The target is a nucleotide kinase.

Target sequence: MNALDTQVGGSHYKNMRFQPIELISLLGLDFFQGNVVKYVSRHHEKGGREDLDKARHYCQLAMSYGYGRERLPTKAQTARIAVFVSMNSLPAYTAKRFSRLISEGLMCRNWDLAMEIIDEITQGYDAQACSTDN

Starting nanobody, numbered sequentially along the chain: QVQLQESGGGLVQPGGSLRLSCAASGSLFDIVGIGWYRQDPGKGRELVALIFEDDSKLYAGSVKGRFTISRDNAKNTVYLEMSSLKPEDTAVYYCNAIQYDPDYDVYEFWGQGTQVTVSS

The predicted pose of the binder on its target:
């Protein structure tokens, strides 16, 4: 008996959202790249700016301790990134930058660009803070 | 741009089978995945199955082993073979196509939906 229907009506266990770990595995991302994906993909639902700060910090750690070869996503990998942003309903501003972050930042090992893109996503919170609405 | 037309829904008894079809037309360049979502009354749409352009597939856990997604590229059609149907499979089933352009924009296209009702 491997099907558990104890939570009727819930979508969490019956409907597969494309999980960050699944994307990380399919793209062959290392520890640093994977943590960047994890935190950027969830910030809008959980940690907000703090998650983006953690993601940025992992980029800095990768500059000091990371090793590997730059690469571009294959067509198949690009398709999986697109499906991930769709299935997880990432806000449009984040979704476009998340896709660029993985493809041109993380996989190319361009950590300066990766941090720049994360800073762009963070600016969404700064724009809110500049509003006249308290 | 991309049009999706579903067919094959209907009323079926528990344990029965149905085959849904999704015919795609229009600008099909850069379609990276086509799949099926379903919507229970009062809830959001949830993934059922997805087929990528490289023929790899994803299934929701609740349908794994009972549903099979496939495609016929000559007809630009994606199929969902549903077997061992249960009352909880009752929903509107929507075809969804995902298009990805080089500027990292993701576009989604939806069909009108087809009703599947599993009732004794």
């Amino acid at each position: 008996m491997n099907a558990l229907d104890t939570q009727v009506g819930g979508s969490h266990y019956k409907n597969m959202r494309f999980q960050p770990i699944e994307l990380i595995s399919l793209l062959g991302l290392d520890f640093f790249q994977g943590n960047v994906v994890k935190y950027v993909s969830r910030h809008h639902e959980k940690g907000g700016r703090e998650d983006l700060d953690k993601a940025r910090h992992y980029c800095q750690l990768a500059m000091s301790y990371g090793y590997g070869r730059e690469r571009l996503p294959t067509k198949a990998q690009t398709a999986r990134i697109a499906v991930f942003v769709s299935m997880n309903s990432l806000p449009a501003y984040t979704a476009k930058r998340f896709s660029r972050l993985i493809s041109e930042g993380l996989m190319c090992r361009n950590w300066d660009l990766a941090m720049e893109i994360i800073d762009e996503i963070t600016q969404g919170y700064d724009a809110q803070a500049c509003s006249t609405d308290n | 741009q991309v049009q999706l037309q579903e067919s094959g829904g209907g009323l079926v008894q528990p344990g029965g089978s149905l085959r849904l079809s999704c015919a795609a037309s229009g600008s099909l360049f850069d379609i990276v995945g086509i799949g099926w979502y379903r919507q229970d009354p009062g809830k959001g749409r949830e993934l059922v199955a997805l087929i990528f352009e490289d023929d790899s597939k994803l299934y929701a856990g609740s349908v794994k082993g009972r549903f099979t997604i496939s495609r016929d590229n000559a007809k630009n059609t994606v199929y969902l073979e549903m077997s061992s149907l249960k009352p909880e499979d009752t929903a509107v089933y929507y075809c969804n196509a995902i298009q990805y352009d080089p500027d990292y924009d993701v576009y989604e296209f939806w069909g009108q939906g087809t009703q599947v009702t599993v009732s004794s």

All structures and binding outcomes here are computed predictions, not measurements.

The first design changes the nanobody's aspartate 54 to glycine, serine 56 to histidine, aspartate 103 to glutamate and aspartate 105 to leucine. Its predicted binding falls far below that of the starting design, which is kept. No reliable pose emerges, perhaps because the salt bridges from Asp54 to the target's Arg80 and from Asp105 to its Lys96 are removed.

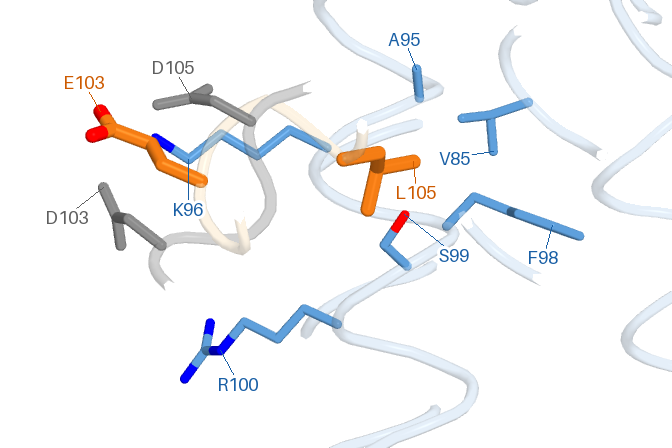
Aspartate 105 to leucine and aspartate 103 to glutamate near target Lys96, overlaid on the earlier pose, with old side chains gray, new ones orange and target residues blue. Dashes in these pictures mark polar contacts in a single prediction; the text counts only contacts that most of the models share.

With phenylalanine 52 to tyrosine and leucine 58 to arginine, both in CDR2, predicted binding rises sharply, giving the best design so far. Tyr52 keeps phenylalanine's contacts with the target's Ala79, Arg80 and Val83. Leu58 only grazes target Met87, whereas Arg58 lies against Phe18 and Met87, hydrogen-bonds to the Arg17 backbone and forms a salt bridge with Glu22. The long, charged arginine is the likelier contributor, though the pose also shifts, bringing binder Tyr100 against target Ser99.

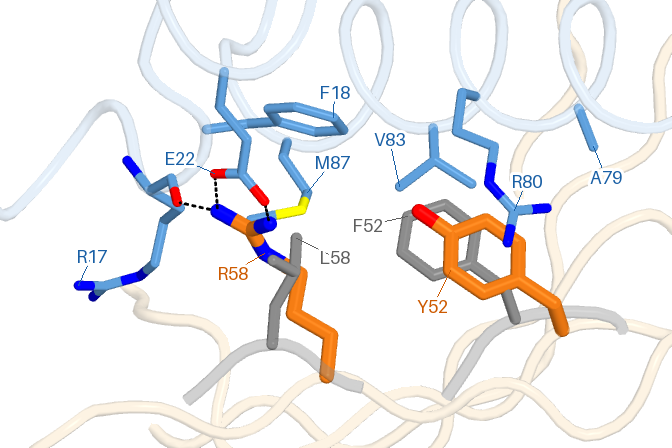
Phenylalanine 52 to tyrosine and leucine 58 to arginine, with target Phe18, Glu22, Arg80 and Met87.

Built from that design, a variant with isoleucine 98 to proline and tyrosine 104 to serine is a much weaker predicted binder and is dropped. Its placement is uncertain. Proline may distort CDR3 where Ile98 meets the target's Ala82, Val83 and Ser86, and serine is probably too small to replace Tyr104, which covers target Ser99, Arg100, Ser103 and Glu104.

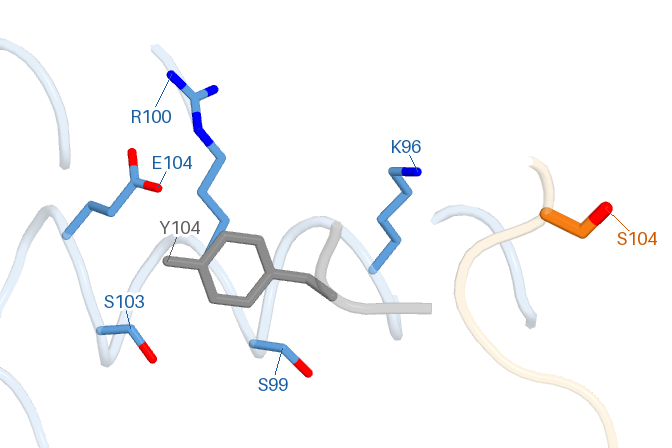
Tyrosine 104 to serine, overlaid on the earlier pose, near target Arg100 and Glu104.

As for valine 32 to phenylalanine with glutamate 108 to histidine, the nanobody is expected to bind far worse, so neither stays. Val32 in CDR1 rests on the target's Ala79, and Glu108 on its Ser86. A ring may crowd the first site, but no dependable pose shows this.

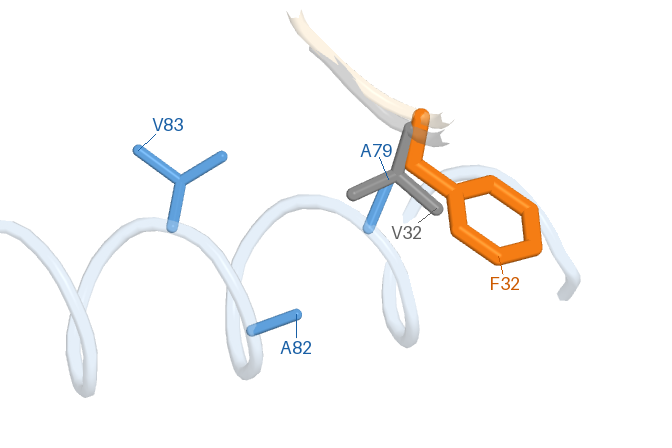
Valine 32 to phenylalanine, overlaid on the earlier pose, near target Ala79.

Another design combines valine 32 to phenylalanine, tyrosine 100 to tryptophan, aspartate 103 to histidine and tyrosine 104 to isoleucine. It badly underperforms the best design so far in predicted binding and is discarded. The model cannot place it reliably. Added bulk could contribute, as could losing the hydrogen bond from Tyr104 to the target's Glu104.

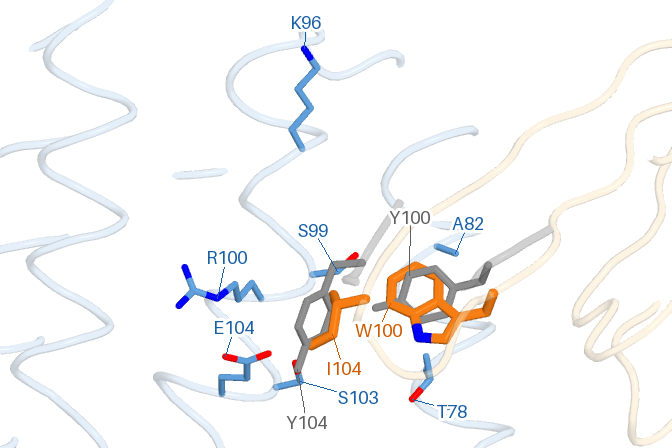
Tyrosine 104 to isoleucine and tyrosine 100 to tryptophan, with target Thr78, Ala82 and Glu104.

With valine 32 to phenylalanine and tyrosine 52 to phenylalanine, computed binding drops steeply, and both are set aside. The pose is again uncertain. Both positions face the target's Ala79, and since the starting design accommodates Phe52, suspicion falls more on the recurring Phe32.

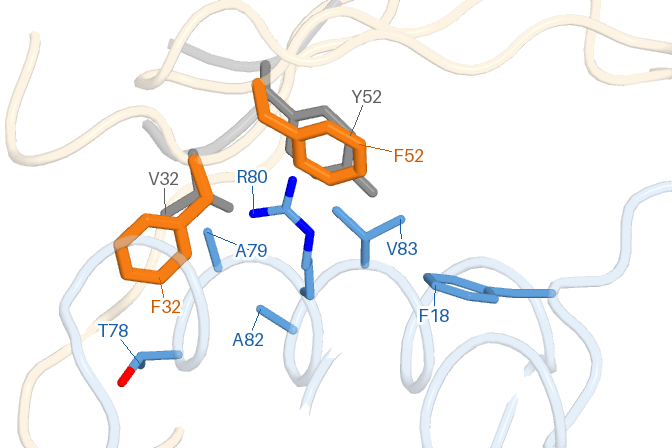
Tyrosine 52 to phenylalanine and valine 32 to phenylalanine, around target Ala79 and Val83.

Pairing tyrosine 52 to phenylalanine with tyrosine 104 to asparagine gives a far weaker predicted binder, which is not kept. No convincing complex forms. Asparagine lacks the broad ring that lies along the target's helix, although the lost hydroxyl at position 52 may also matter.

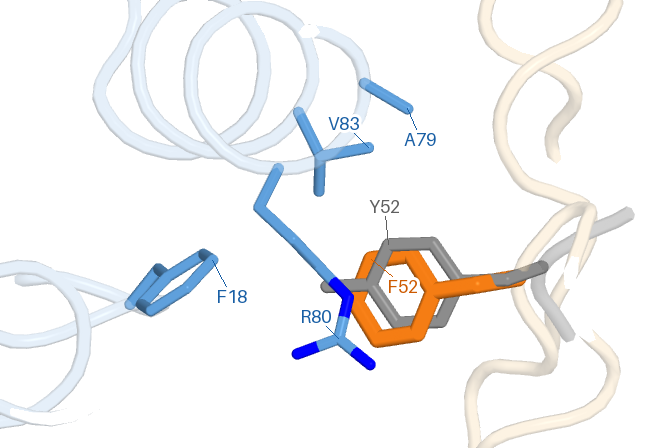
Tyrosine 52 to phenylalanine, with target Ala79, Arg80 and Val83.

For serine 56 to glutamate with tyrosine 104 to glutamine, predicted binding ends up worse, and the best design so far stands. Glu56 replaces a hydrogen bond to the target's Arg80 with a salt bridge. Gln104 still bonds to target Glu104 and contacts Arg100, but leaves Ser99 and Ser103, while binder Asp103 and Asp105 lose their bonds to target Lys96. The tyrosine ring may therefore help position the whole loop.

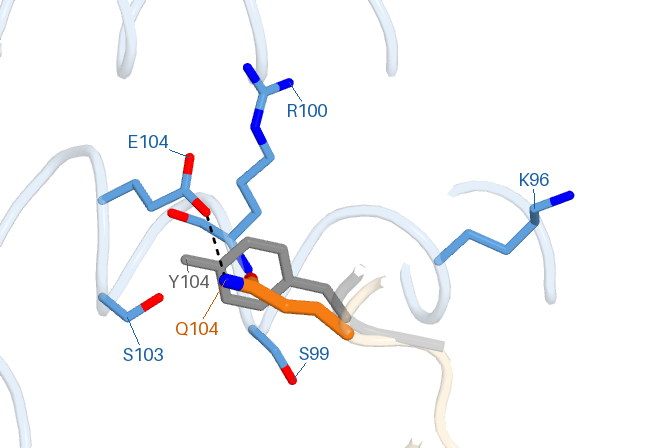
Tyrosine 104 to glutamine, with target Lys96, Arg100 and Glu104.

The next design carries serine 56 to arginine, arginine 58 to phenylalanine, asparagine 96 to aspartate and aspartate 103 to threonine. Its predicted binding trails far behind, and it is dropped. Without a trustworthy pose, the causes are guesses: Phe58 cannot form a salt bridge with the target's Glu22, and Arg56 puts positive charge near its Arg80.

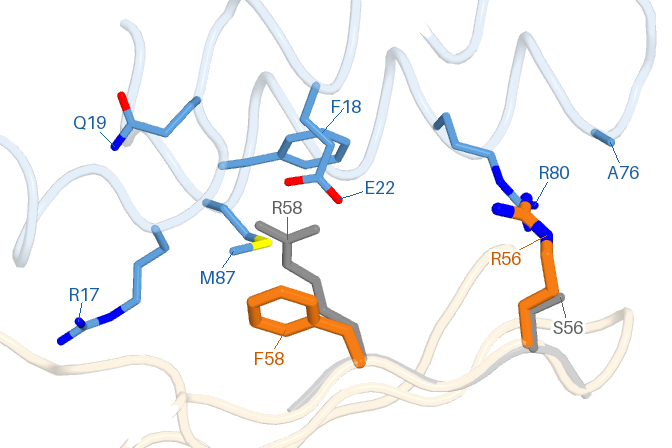
Arginine 58 to phenylalanine and serine 56 to arginine, overlaid on the earlier pose, near target Glu22 and Arg80.

With aspartate 54 to serine, isoleucine 98 to methionine, tyrosine 104 to tryptophan and glutamate 108 to lysine, expected binding falls heavily, and none is retained. The binding geometry is unresolved. Ser54 forfeits the salt bridge to the target's Arg80, and with so many changes, tryptophan cannot be judged alone.

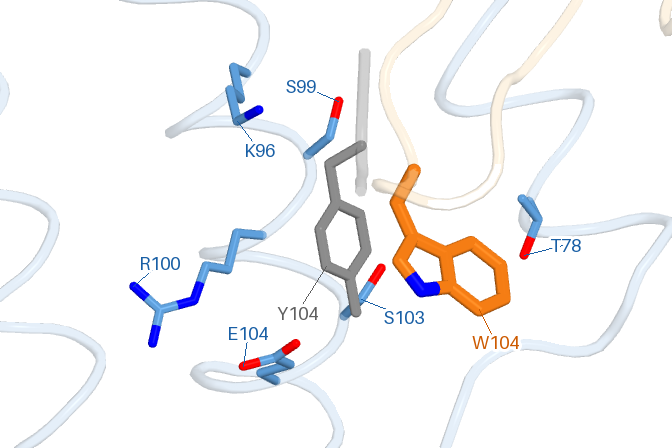
Tyrosine 104 to tryptophan, overlaid on the earlier pose, near target Arg100 and Glu104.

A variant with aspartate 105 to serine and glutamate 108 to aspartate is the stronger predicted binder and becomes the best design so far. Ser105 gives up the salt bridge to the target's Lys96, but binder Asp103 takes it over in place of a backbone hydrogen bond. The shorter Asp108 hydrogen-bonds to target Ser86, which Glu108 merely rests against. Either rearrangement could help.

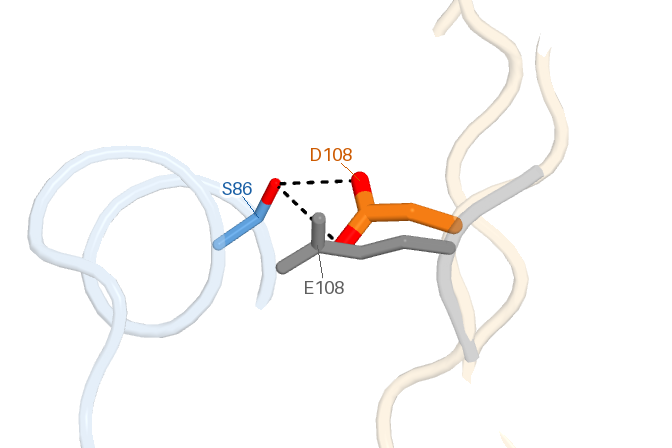
Glutamate 108 to aspartate, beside target Ser86.

As for arginine 58 to serine with tyrosine 104 to proline, modelled binding is much worse, and both are rejected. Ser58 makes no lasting contact, and Pro104 only brushes the target's Lys96. The pose shifts and binder Asp54 loses its salt bridge to target Arg80, suggesting that the two large side chains help anchor the nanobody.

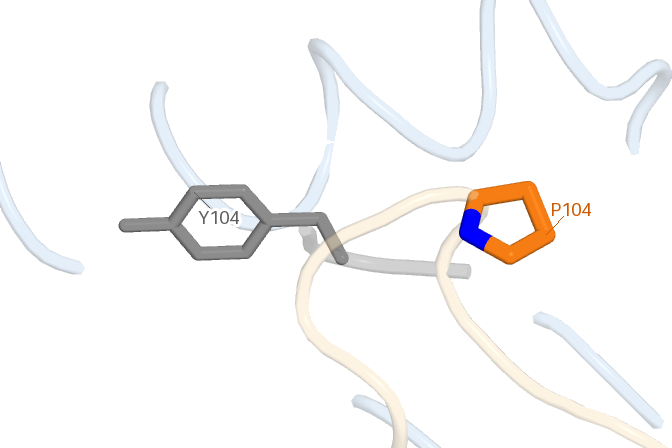
Tyrosine 104 to proline, with the old binder laid onto the new pose and no target residue close enough to draw.

The design with leucine 50 to methionine and aspartate 108 to glutamate falls far short in predicted binding and is not carried forward. Met50 largely loses leucine's contact with the target's Val83, while Glu108 still hydrogen-bonds to its Ser86. Branched leucine may fit better, but these modest changes do not explain so large a decline.

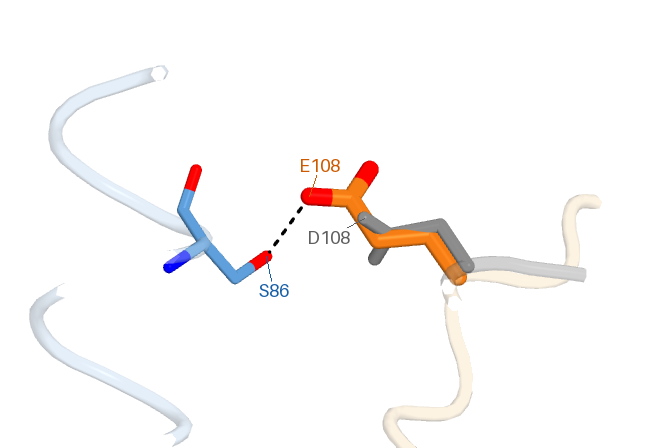
Aspartate 108 to glutamate, beside target Ser86.

With phenylalanine 29 to arginine, serine 56 to glycine, glutamine 99 to arginine and tyrosine 100 to glycine, predicted binding goes up, making this the best design so far. Positions 29 and 99 have no steady hold on the target before or after. Gly56 loses the hydrogen bond to target Arg80, and Gly100 only skims Ala82, whereas tyrosine covers Thr78, Ala82 and Ser99. The contacts do not explain the gain, but those two side chains appear dispensable here.

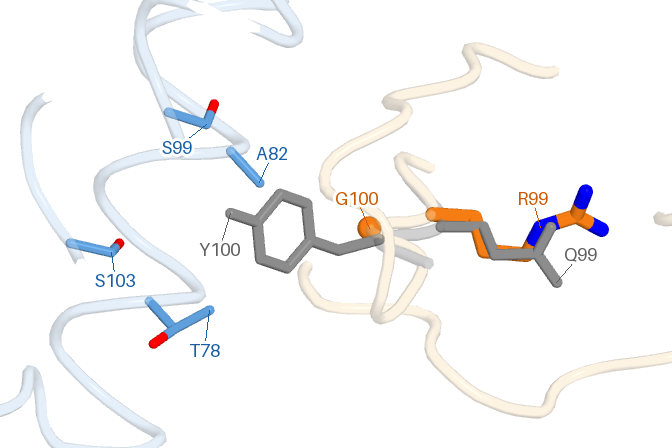
Tyrosine 100 to glycine and glutamine 99 to arginine, with target Thr78, Ala82 and Ser99.

Built from that design, the variant with isoleucine 34 to threonine and isoleucine 98 to valine is predicted to be neither stronger nor weaker, and is not adopted. Neither residue at position 34 engages the target. The shorter Val98 keeps target Ser86 but loses Val83, apparently at little cost.

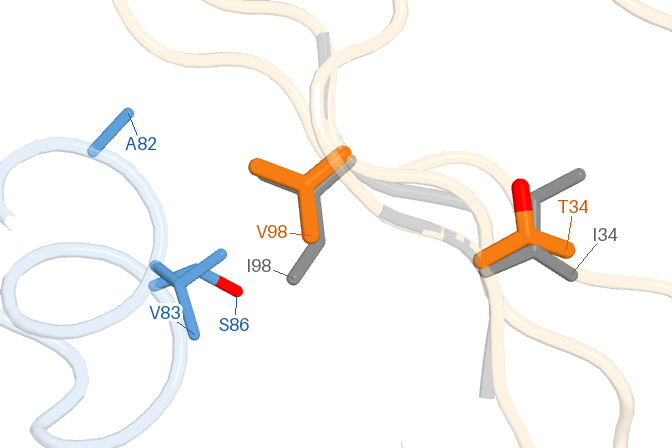
Isoleucine 98 to valine and isoleucine 34 to threonine, with target Val83 and Ser86.

For glutamate 53 to aspartate, serine 105 to threonine, valine 106 to isoleucine and aspartate 108 to glutamine, predicted binding ends up worse, and none stays. Asp53 loses the salt bridge to the target's Lys75, perhaps through shorter reach. Thr105 and Ile106 keep similar contacts, and Gln108 bonds to the backbone of target Ser86. Elsewhere, binder Arg58 pulls away from target Met87, and binder Asp103 from target Lys96.

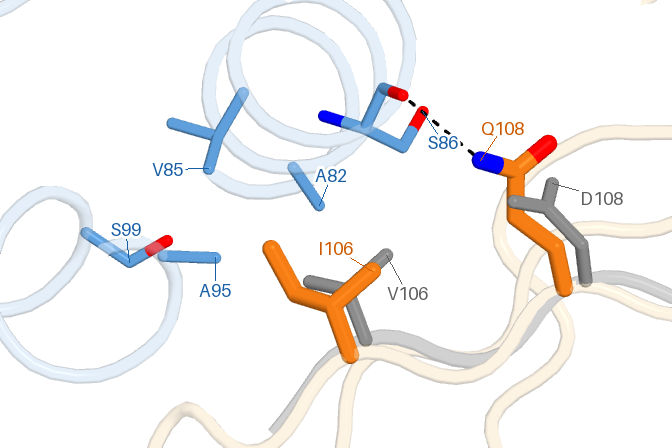
Valine 106 to isoleucine and aspartate 108 to glutamine, with target Ala82, Val85 and Ser86.

The best design overall carries Arg29, Tyr52, Gly56, Arg58, Arg99, Gly100, Ser105 and Asp108, and is predicted to bind far better than the start, with a confidently modelled interface.

Final sequence: QVQLQESGGGLVQPGGSLRLSCAASGSLRDIVGIGWYRQDPGKGRELVALIYEDDGKRYAGSVKGRFTISRDNAKNTVYLEMSSLKPEDTAVYYCNAIRGDPDYSVYDFWGQGTQVTVSS

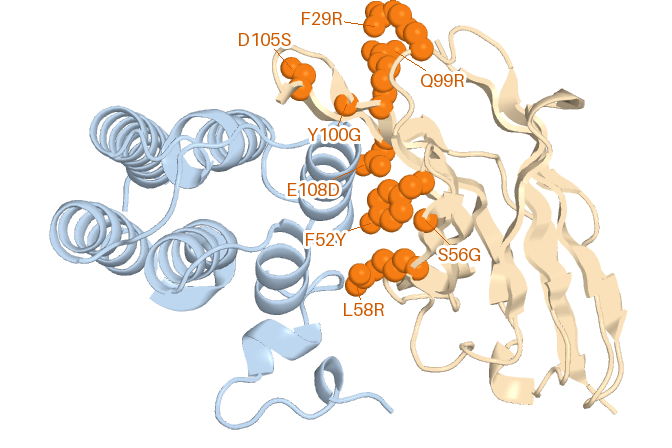
The final complex, with the target pale blue, the binder pale orange and side chains that differ from the start as orange spheres.

The predictions favor a hydrophobic center, with the binder's Val32, Leu47, Leu50, Tyr52, Ile98 and Val106 covering the target helix from Ala79 to Met87. Around it they favor complementary charges: binder Glu53, Asp54 and Asp103 facing target Lys75, Arg80 and Lys96, and binder Arg58 reaching target Glu22 across Phe18 and Met87. Binder Tyr104 supplies a ring and a hydrogen bond along the helix bearing target Glu104, and the short Asp108 suits target Ser86. Positions 56 and 100 can be glycine.

The predictions disfavor phenylalanine at binder position 32, methionine at 50, removing the charge at 54, and replacing Arg58 or Tyr104. Because every substitution comes with others, each preference remains an inference.